# A nanobody interface with a DUF1858 domain

The target was a DUF1858 domain-containing protein from Eubacteriales, possibly a single domain of it: MIVLNEKVIDFNKTIYELCSSDQSISRILAEIGFTDILKLGMINTVGRFMTIPKGASLKKLDLNMVIQAFKEQGYVVIT

The starting binder was a nanobody (VHH) of 118 residues: QVQLQESGGGLVQPGGSLRLSCIASGRVSSILATGWFRQVPGKERTFVSGIFFSDGSTYYVNSVKGRFTISRDRAKNTVYLQMNSLKPEDTAVYYCAAFVLDDPKDYWGQGTQVTVSS

In silico complex, binder last:
């Protein structure tokens, strides 16, 4: 098995796309405060057109704090 | 509590146009976004288009980009889906859904049929 040295998260993708490709993203988002958006029904509905920056804005969360949380988990963040 | 009512569906030939409406009533000030979804019999509901009420930003599934336009009339509590250049694969029941921040319940209309056939 080939394991990449770094994980990438593209904040331009939707929450649906991100959580479908990497289940750790949903756990990190829940720890940050995205809990409502992360229930399965919401991921499959509003999550199909919600991005992490949009969700942070709506939840009044500091996007820089969100970026740092993903960096602390080993992600390279694309904005 | 939010109630949604879709209208504007019908039978149209390929290349034709329809405009769907989604009228919201009840606690409409709590809605953060409205989305259009469509369902073909035997398949799950799929995303078509969405609009966020905070800044008017809009989103589309790739298969409808350039053909469909979502818009909102705040005064009428109505969200529209203008569907141009319709194709047979657009045939489905179209549902609008409203999403209320910090509310675990999704709010759905009853659906409106769109049929694109020659």
């Amino acid at each position: 098995m080939i394991v990449l040295n770094e994980k990438v998260i593209d904040f331009n993708k939707t929450i649906y796309e991100l959580c479908s490709s990497d289940q750790s993203i949903s756990r990190i988002l829940a720890e940050i405060g995205f809990t409502d958006i992360l229930k399965l029904g919401m991921i499959n509905t509003v999550g199909r057109f919600m991005t992490i920056p949009k969700g942070a804005s709506l939840k009044k969360l500091d996007l820089n704090m969100v970026i740092q949380a993903f960096k602390e988990q080993g992600y390279v963040v694309i904005t | 509590q939010v109630q949604l009512q879709e209208s504007g569906g019908g039978l149209v030939q390929p290349g034709g146009s329809l405009r769907l409406s989604c009228i919201a009533s009840g606690r409409v000030s709590s809605i953060l976004a409205t989305g259009w979804f469509r369902q073909v019999p035997g398949k799950e509901r799929t995303f078509v288009s969405g609009i966020f009420f905070s800044d008017g930003s809009t989103y589309y599934v790739n298969s409808v980009k350039g053909r469909f336009t979502i818009s909102r009339d705040r005064a009428k509590n109505t969200v529209y889906l203008q569907m141009n250049s319709l194709k047979p694969e657009d045939t489905a029941v179209y549902y609008c859904a409203a999403f209320v921040l910090d509310d675990p319940k999704d709010y759905w209309g009853q659906g409106t049929q769109v049929t694109v056939s020659s």

The site was largely helical. The target's Met42, Thr45, Val46, Phe49, Met50 and Leu58 formed a mostly nonpolar surface, bordered by Asp36, Lys39, Arg48, Lys54 and Lys59. The nanobody covered it with CDR2, CDR3, Ala33 of CDR1 and the framework residues Phe37, Phe47 and Trp108. Both chains are numbered sequentially, without an antibody numbering scheme.

All structures and effects on binding were computational predictions, and none was measured. Each mutant was built on, and compared with, the best binder so far, here called the working design.

## CDR3 and its neighbours

The first mutant carried P104A in CDR3. Its predicted affinity for the target improved, and it became the working design. Pro104 had only grazed the target's Lys39, whereas alanine packed against it. Elsewhere, the binder's Phe99 lost contact with the target's Met42, and its Asp102 gave up both a backbone hydrogen bond to the target's Asp36 and an unfavourable closeness to that residue's negative charge. Removing the proline ring may have let the loop settle with the two acids apart.

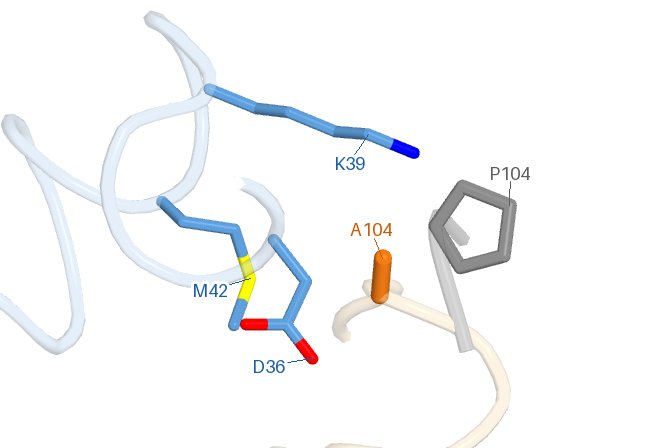
P104A beside the target's Asp36, Lys39 and Met42, with the old side chain in gray, the new one in orange and target residues in blue. The close-ups each come from a single predicted structure, whose polar contacts are dashed; the discussion ignores those that don't recur across predictions.

After G35E in CDR1 and L101F in CDR3, predicted binding was greatly reduced, and both were discarded. Gly35 had lain at the edge of the target's Phe49, and Leu101 had packed against the target's Ile37. The mutant could not be placed reliably on the target. A charge beside an aromatic surface or a bulky ring in place of leucine could each have been responsible.

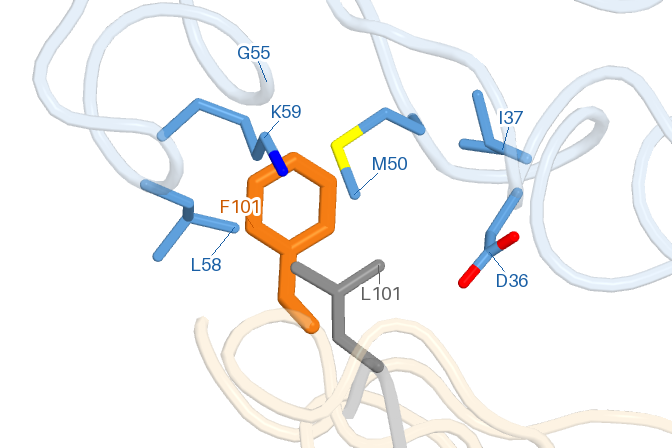
L101F with the target's Asp36, Ile37, Met50, Gly55, Leu58 and Lys59.

With F99H, also in CDR3, computed binding deteriorated sharply relative to the working design. Phe99 had rested on the target's Thr45, Val46 and Phe49, and the histidine mutant yielded no dependable complex. Histidine retains a ring but adds polar nitrogens, which were probably ill suited to this largely hydrophobic patch.

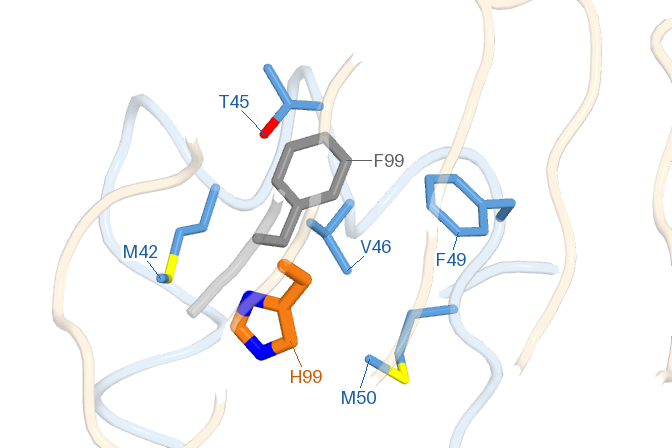
F99H among the target's Met42, Thr45, Val46, Phe49 and Met50.

## The surface facing the target's Phe49

Grafting G50V into CDR2 was predicted to loosen the binder's grip severely. Gly50 had made marginal contact with the target's Phe49, and with valine the binding mode became uncertain. The glycine may have mattered for the space it left, or for a backbone shape that a β-branched residue adopts poorly.

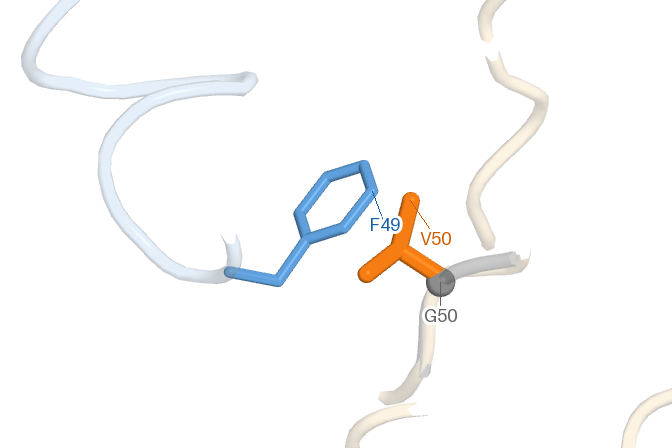
G50V, laid onto the working design's pose, next to the target's Phe49.

The next mutant combined T34I and G35K in CDR1. Its predicted affinity was far lower, and it was set aside. Both original residues had lightly touched the target's Phe49, and no trustworthy pose remained. The two effects could not be separated, although this was the second large loss to involve a long, charged side chain replacing Gly35.

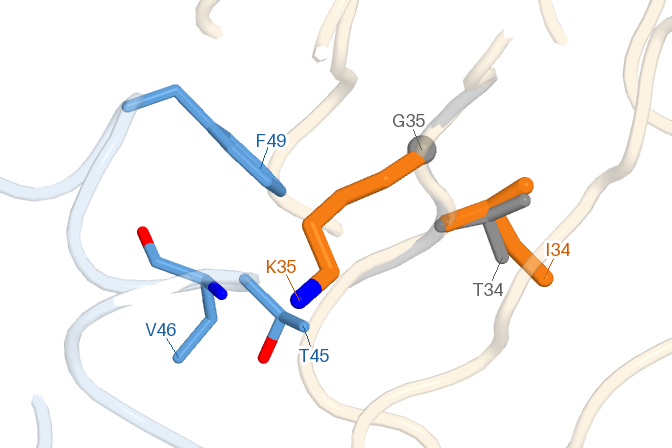
T34I and G35K, laid onto the working design's pose, with the target's Thr45, Val46 and Phe49.

Following F52V in CDR2, modelled binding fell steeply. Phe52 had reached across the target's Val46, Phe49, Met50, Lys54 and Leu58, and the valine mutant had no well-defined position on the target. Valine is hydrophobic too, but was presumably too short to bridge these residues.

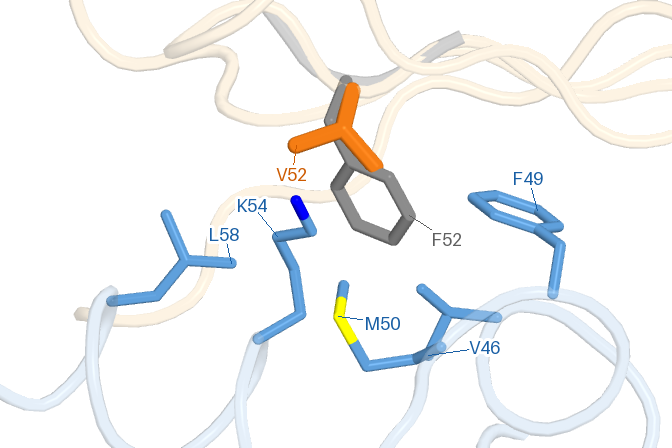
F52V facing the target's Val46, Phe49, Met50, Lys54 and Leu58.

With G50V in CDR2 and A104I in CDR3, predicted binding dropped far below that of the working design. Neither the light contact of Gly50 with the target's Phe49 nor the packing of Ala104 on its Lys39 could be followed, since the complex was no longer modelled with confidence. G50V alone had done as much, so the mutant revealed little about isoleucine at position 104.

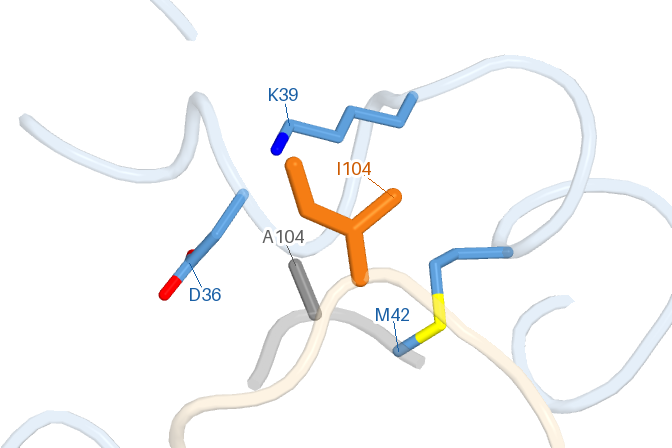
A104I, laid onto the working design's pose, near the target's Asp36, Lys39 and Met42.

## CDR3 beside the target's Met42

Introducing V100T and A104P into CDR3 left the predicted grip about the same, and neither was kept. Val100 had made no persistent target contact, while threonine brushed the target's Met42. The restored proline packed on the target's Asp36, where alanine had packed on Lys39. Either threonine offset the return of proline, or the advantage of alanine was not a robust one.

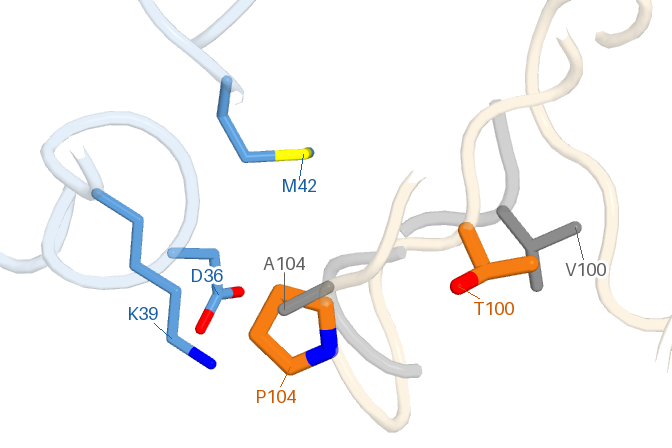
V100T and A104P with the target's Asp36, Lys39 and Met42.

A further mutant carried K105H in CDR3. Its predicted affinity was maintained, and Lys105 stayed in the working design. Lysine and histidine both merely skimmed the target's Met42, which suggested a peripheral position where the positive charge contributed little.

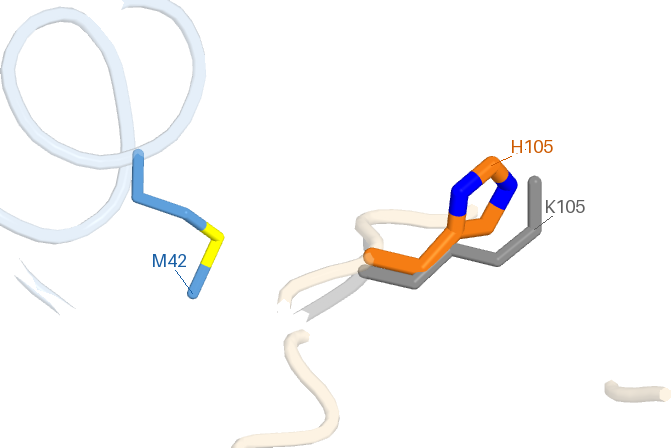
K105H beside the target's Met42.

## CDR1 and CDR2

After L32V in CDR1 and Y59G in CDR2, predicted binding improved, and both were carried forward. Leu32 had grazed the target's Met50 and Leu58, whereas valine made no lasting contact. Tyr59 had packed on the target's Phe49, which glycine scarcely reached. These lost contacts did not explain the gain, and neither mutation could be credited alone, but the tyrosine ring was evidently dispensable in this combination.

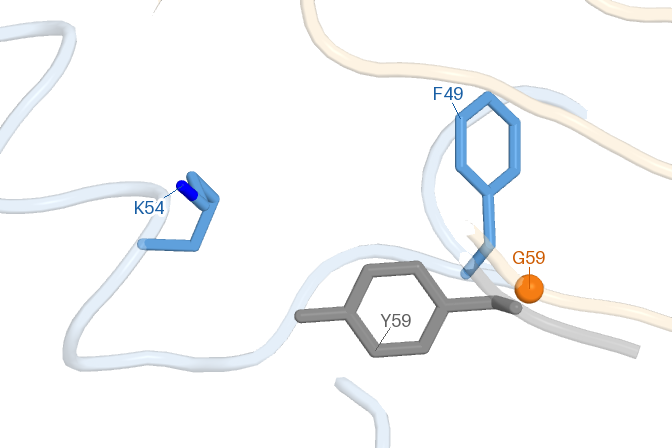
Y59G with the target's Phe49 and Lys54.

With S54D in CDR2, computed binding improved over the working design, and the mutation was retained. The binder's Ser54 had been only loosely in touch with the target's Lys54 and Leu58. Aspartate formed a salt bridge with that lysine and packed against the leucine, while the binder's Ser57 lost its hydrogen bond to the lysine. The exchange probably paid because a second carboxylate, alongside the binder's Asp55, suited a positive charge better than a neutral hydroxyl did.

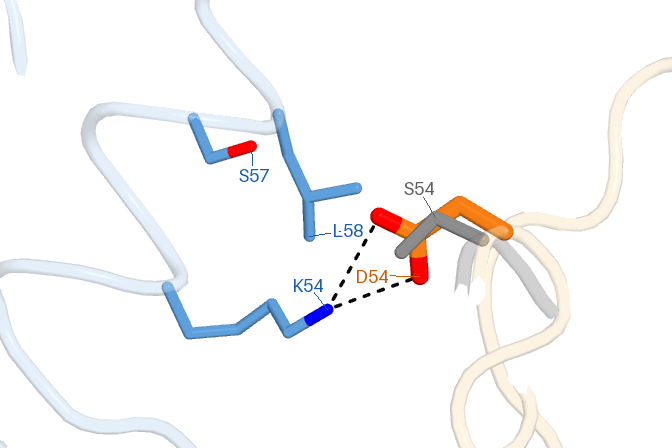
S54D with the target's Lys54, Ser57 and Leu58.

Grafting T34V into CDR1 left the predicted grip essentially unchanged, and it was not adopted. Threonine and valine are similar in shape, and each made only glancing contact with the target's Phe49. The hydroxyl therefore seemed to add little.

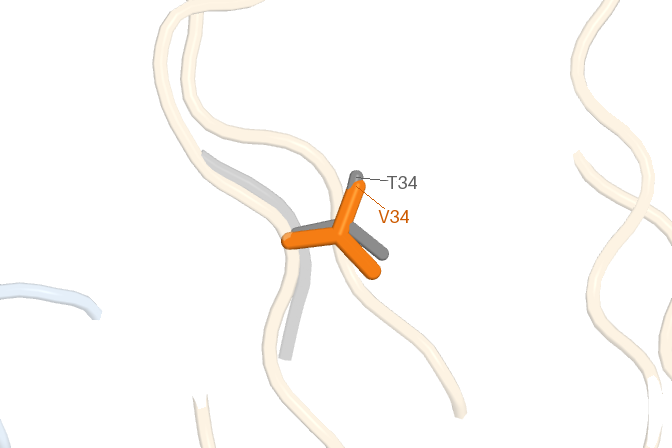
T34V, with no target residue close enough to be drawn.

The next mutant carried A33L in CDR1. Its predicted affinity worsened greatly, and alanine was kept. Ala33 had packed on the target's Phe49, and leucine reached Val46 as well. However, the binder's Phe99 lost its contact with the target's Phe49, and Ala104 lost its contact with the target's Lys39. The larger side chain appeared to gain its extra contact by crowding CDR3 out of place.

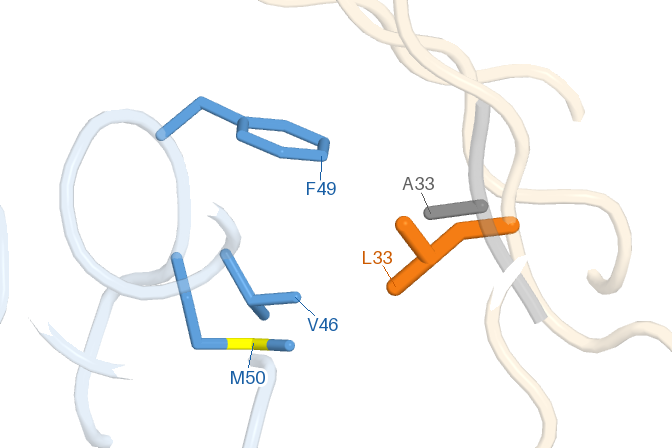
A33L against the target's Val46, Phe49 and Met50.

## The helix bearing the target's Thr45

After D106T in CDR3, modelled binding improved, and the mutant became the working design. Asp106 had formed a hydrogen bond with the target's Thr45. Threonine preserved that bond, packed against the same residue and added a hydrogen bond to the backbone of the target's Gly41. Its hydroxyl can donate to a backbone carbonyl, which a charged aspartate cannot, and its methyl group offers nonpolar surface. Both features plausibly suited this uncharged stretch of helix.

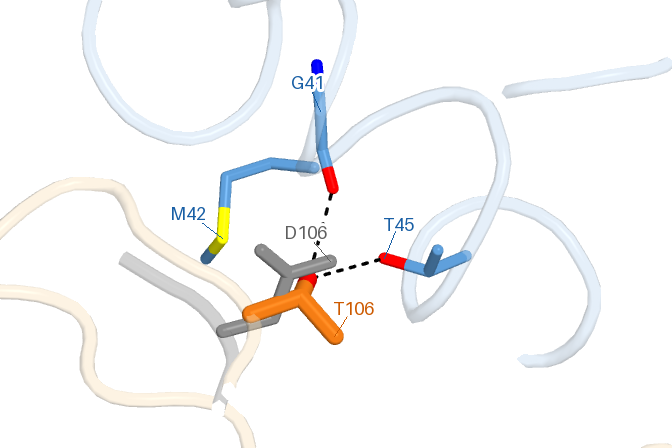
D106T with the target's Gly41, Met42 and Thr45.

With T34I in CDR1 and F99V in CDR3, predicted binding rose above that of the working design, and both were kept. Isoleucine, like threonine, only brushed the target's Phe49. Phe99 had covered the target's Thr45, Val46 and Phe49, whereas valine packed on Met42 and Val46. Although neither mutation was isolated, the contrast with F99H suggested that position 99 needed nonpolar character more than a ring. The tolerance of T34I here also pointed to G35K as the likelier cause of the earlier loss.

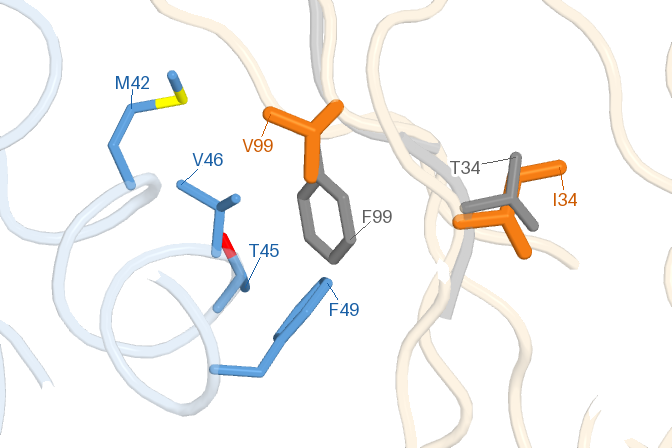
T34I and F99V with the target's Met42, Thr45, Val46 and Phe49.

## CDR2 and the target's Lys54

Placing I51L in CDR2 made no appreciable difference to the predicted grip, and isoleucine was retained. Both isomers made only faint contact with the target's Phe49, so their branching seemed to matter little to the interface.

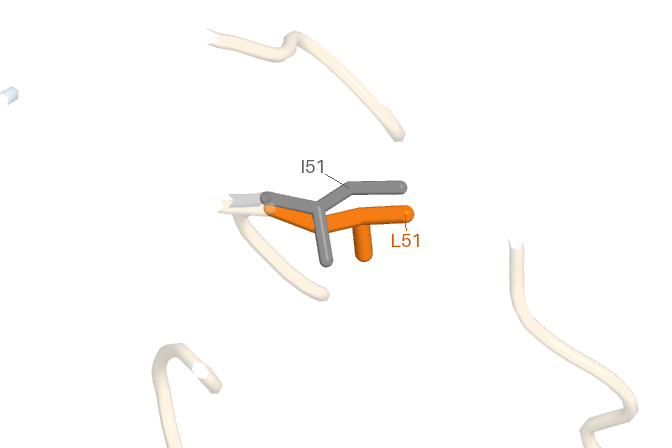
I51L, with no target residue near enough to be shown.

Another mutant carried F52W in CDR2. Its predicted affinity worsened, and it was dropped. Tryptophan covered the same target residues as phenylalanine: Val46, Phe49, Met50, Lys54 and Leu58. In CDR3, however, Val99 lost the target's Met42, Leu101 lost the target's Ile37, and Thr106 lost its hydrogen bond to the target's Gly41. The larger ring probably shifted the binder enough to disturb the other side of the interface.

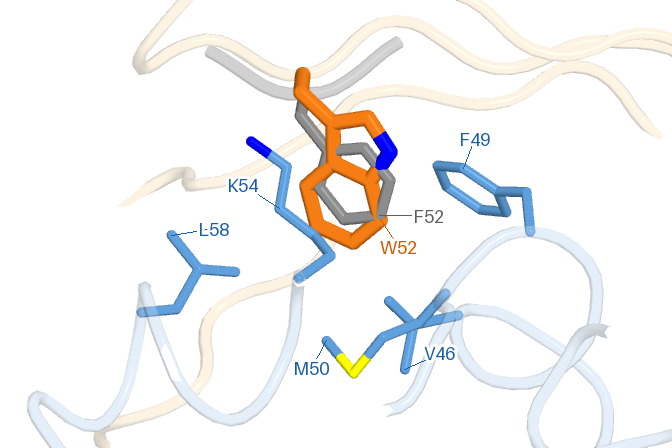
F52W against the target's Val46, Phe49, Met50, Lys54 and Leu58.

After D55T in CDR2, predicted binding was greatly reduced, and aspartate was kept. The salt bridge from Asp55 to the target's Lys54 became a hydrogen bond, and the binder's Thr106 again lost its bond to the backbone of the target's Gly41. As with S54D, the lysine appeared to prefer a carboxylate to a hydroxyl.

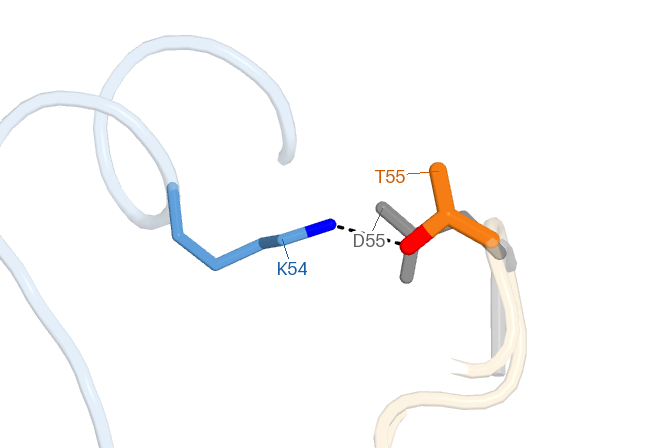
D55T beside the target's Lys54.

## The complete interface

The best design carried L32V, T34I, S54D, Y59G, F99V, P104A and D106T. It was predicted to bind far better than the starting nanobody, through a confidently modelled interface.

Its sequence was: QVQLQESGGGLVQPGGSLRLSCIASGRVSSIVAIGWFRQVPGKERTFVSGIFFDDGSTGYVNSVKGRFTISRDRAKNTVYLQMNSLKPEDTAVYYCAAVVLDDAKTYWGQGTQVTVSS

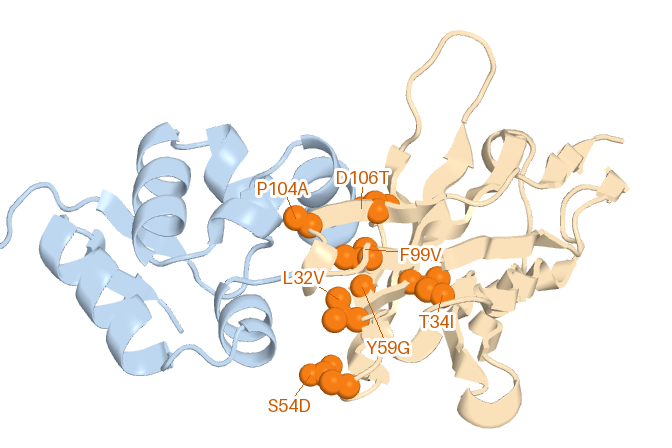
The final complex, with the target in pale blue, the binder in pale orange and side chains that differ from the start as orange spheres.

The predictions favoured a closely fitted hydrophobic centre. The binder's Phe52 spanned the target's Val46, Phe49, Met50, Lys54 and Leu58, and outperformed both a smaller and a larger replacement. Around the target's Phe49, they favoured keeping the binder's Ala33, Gly50 and probably Gly35 small. Nonpolar Val99 met the target's Met42 and Val46, and Leu101 met its Ile37 and Leu58. In the framework, which was never varied, Phe37 and Trp108 rested on the target's Thr45, and Phe47 on its Arg48 and Phe49.

At the edges, the predictions favoured acids at binder positions 54 and 55 to pair with the target's Lys54, and threonine at 106 to engage its Gly41 and Thr45. Alanine at 104, against the target's Asp36 and Lys39, was a less certain preference, and the single substitutions at binder positions 34, 51 and 105 made little difference. The changes to avoid were added bulk at 33, 50 or 52, a short side chain at 52, a polar ring at 99, loss of the charge at 55 and, probably, a charged residue at 35.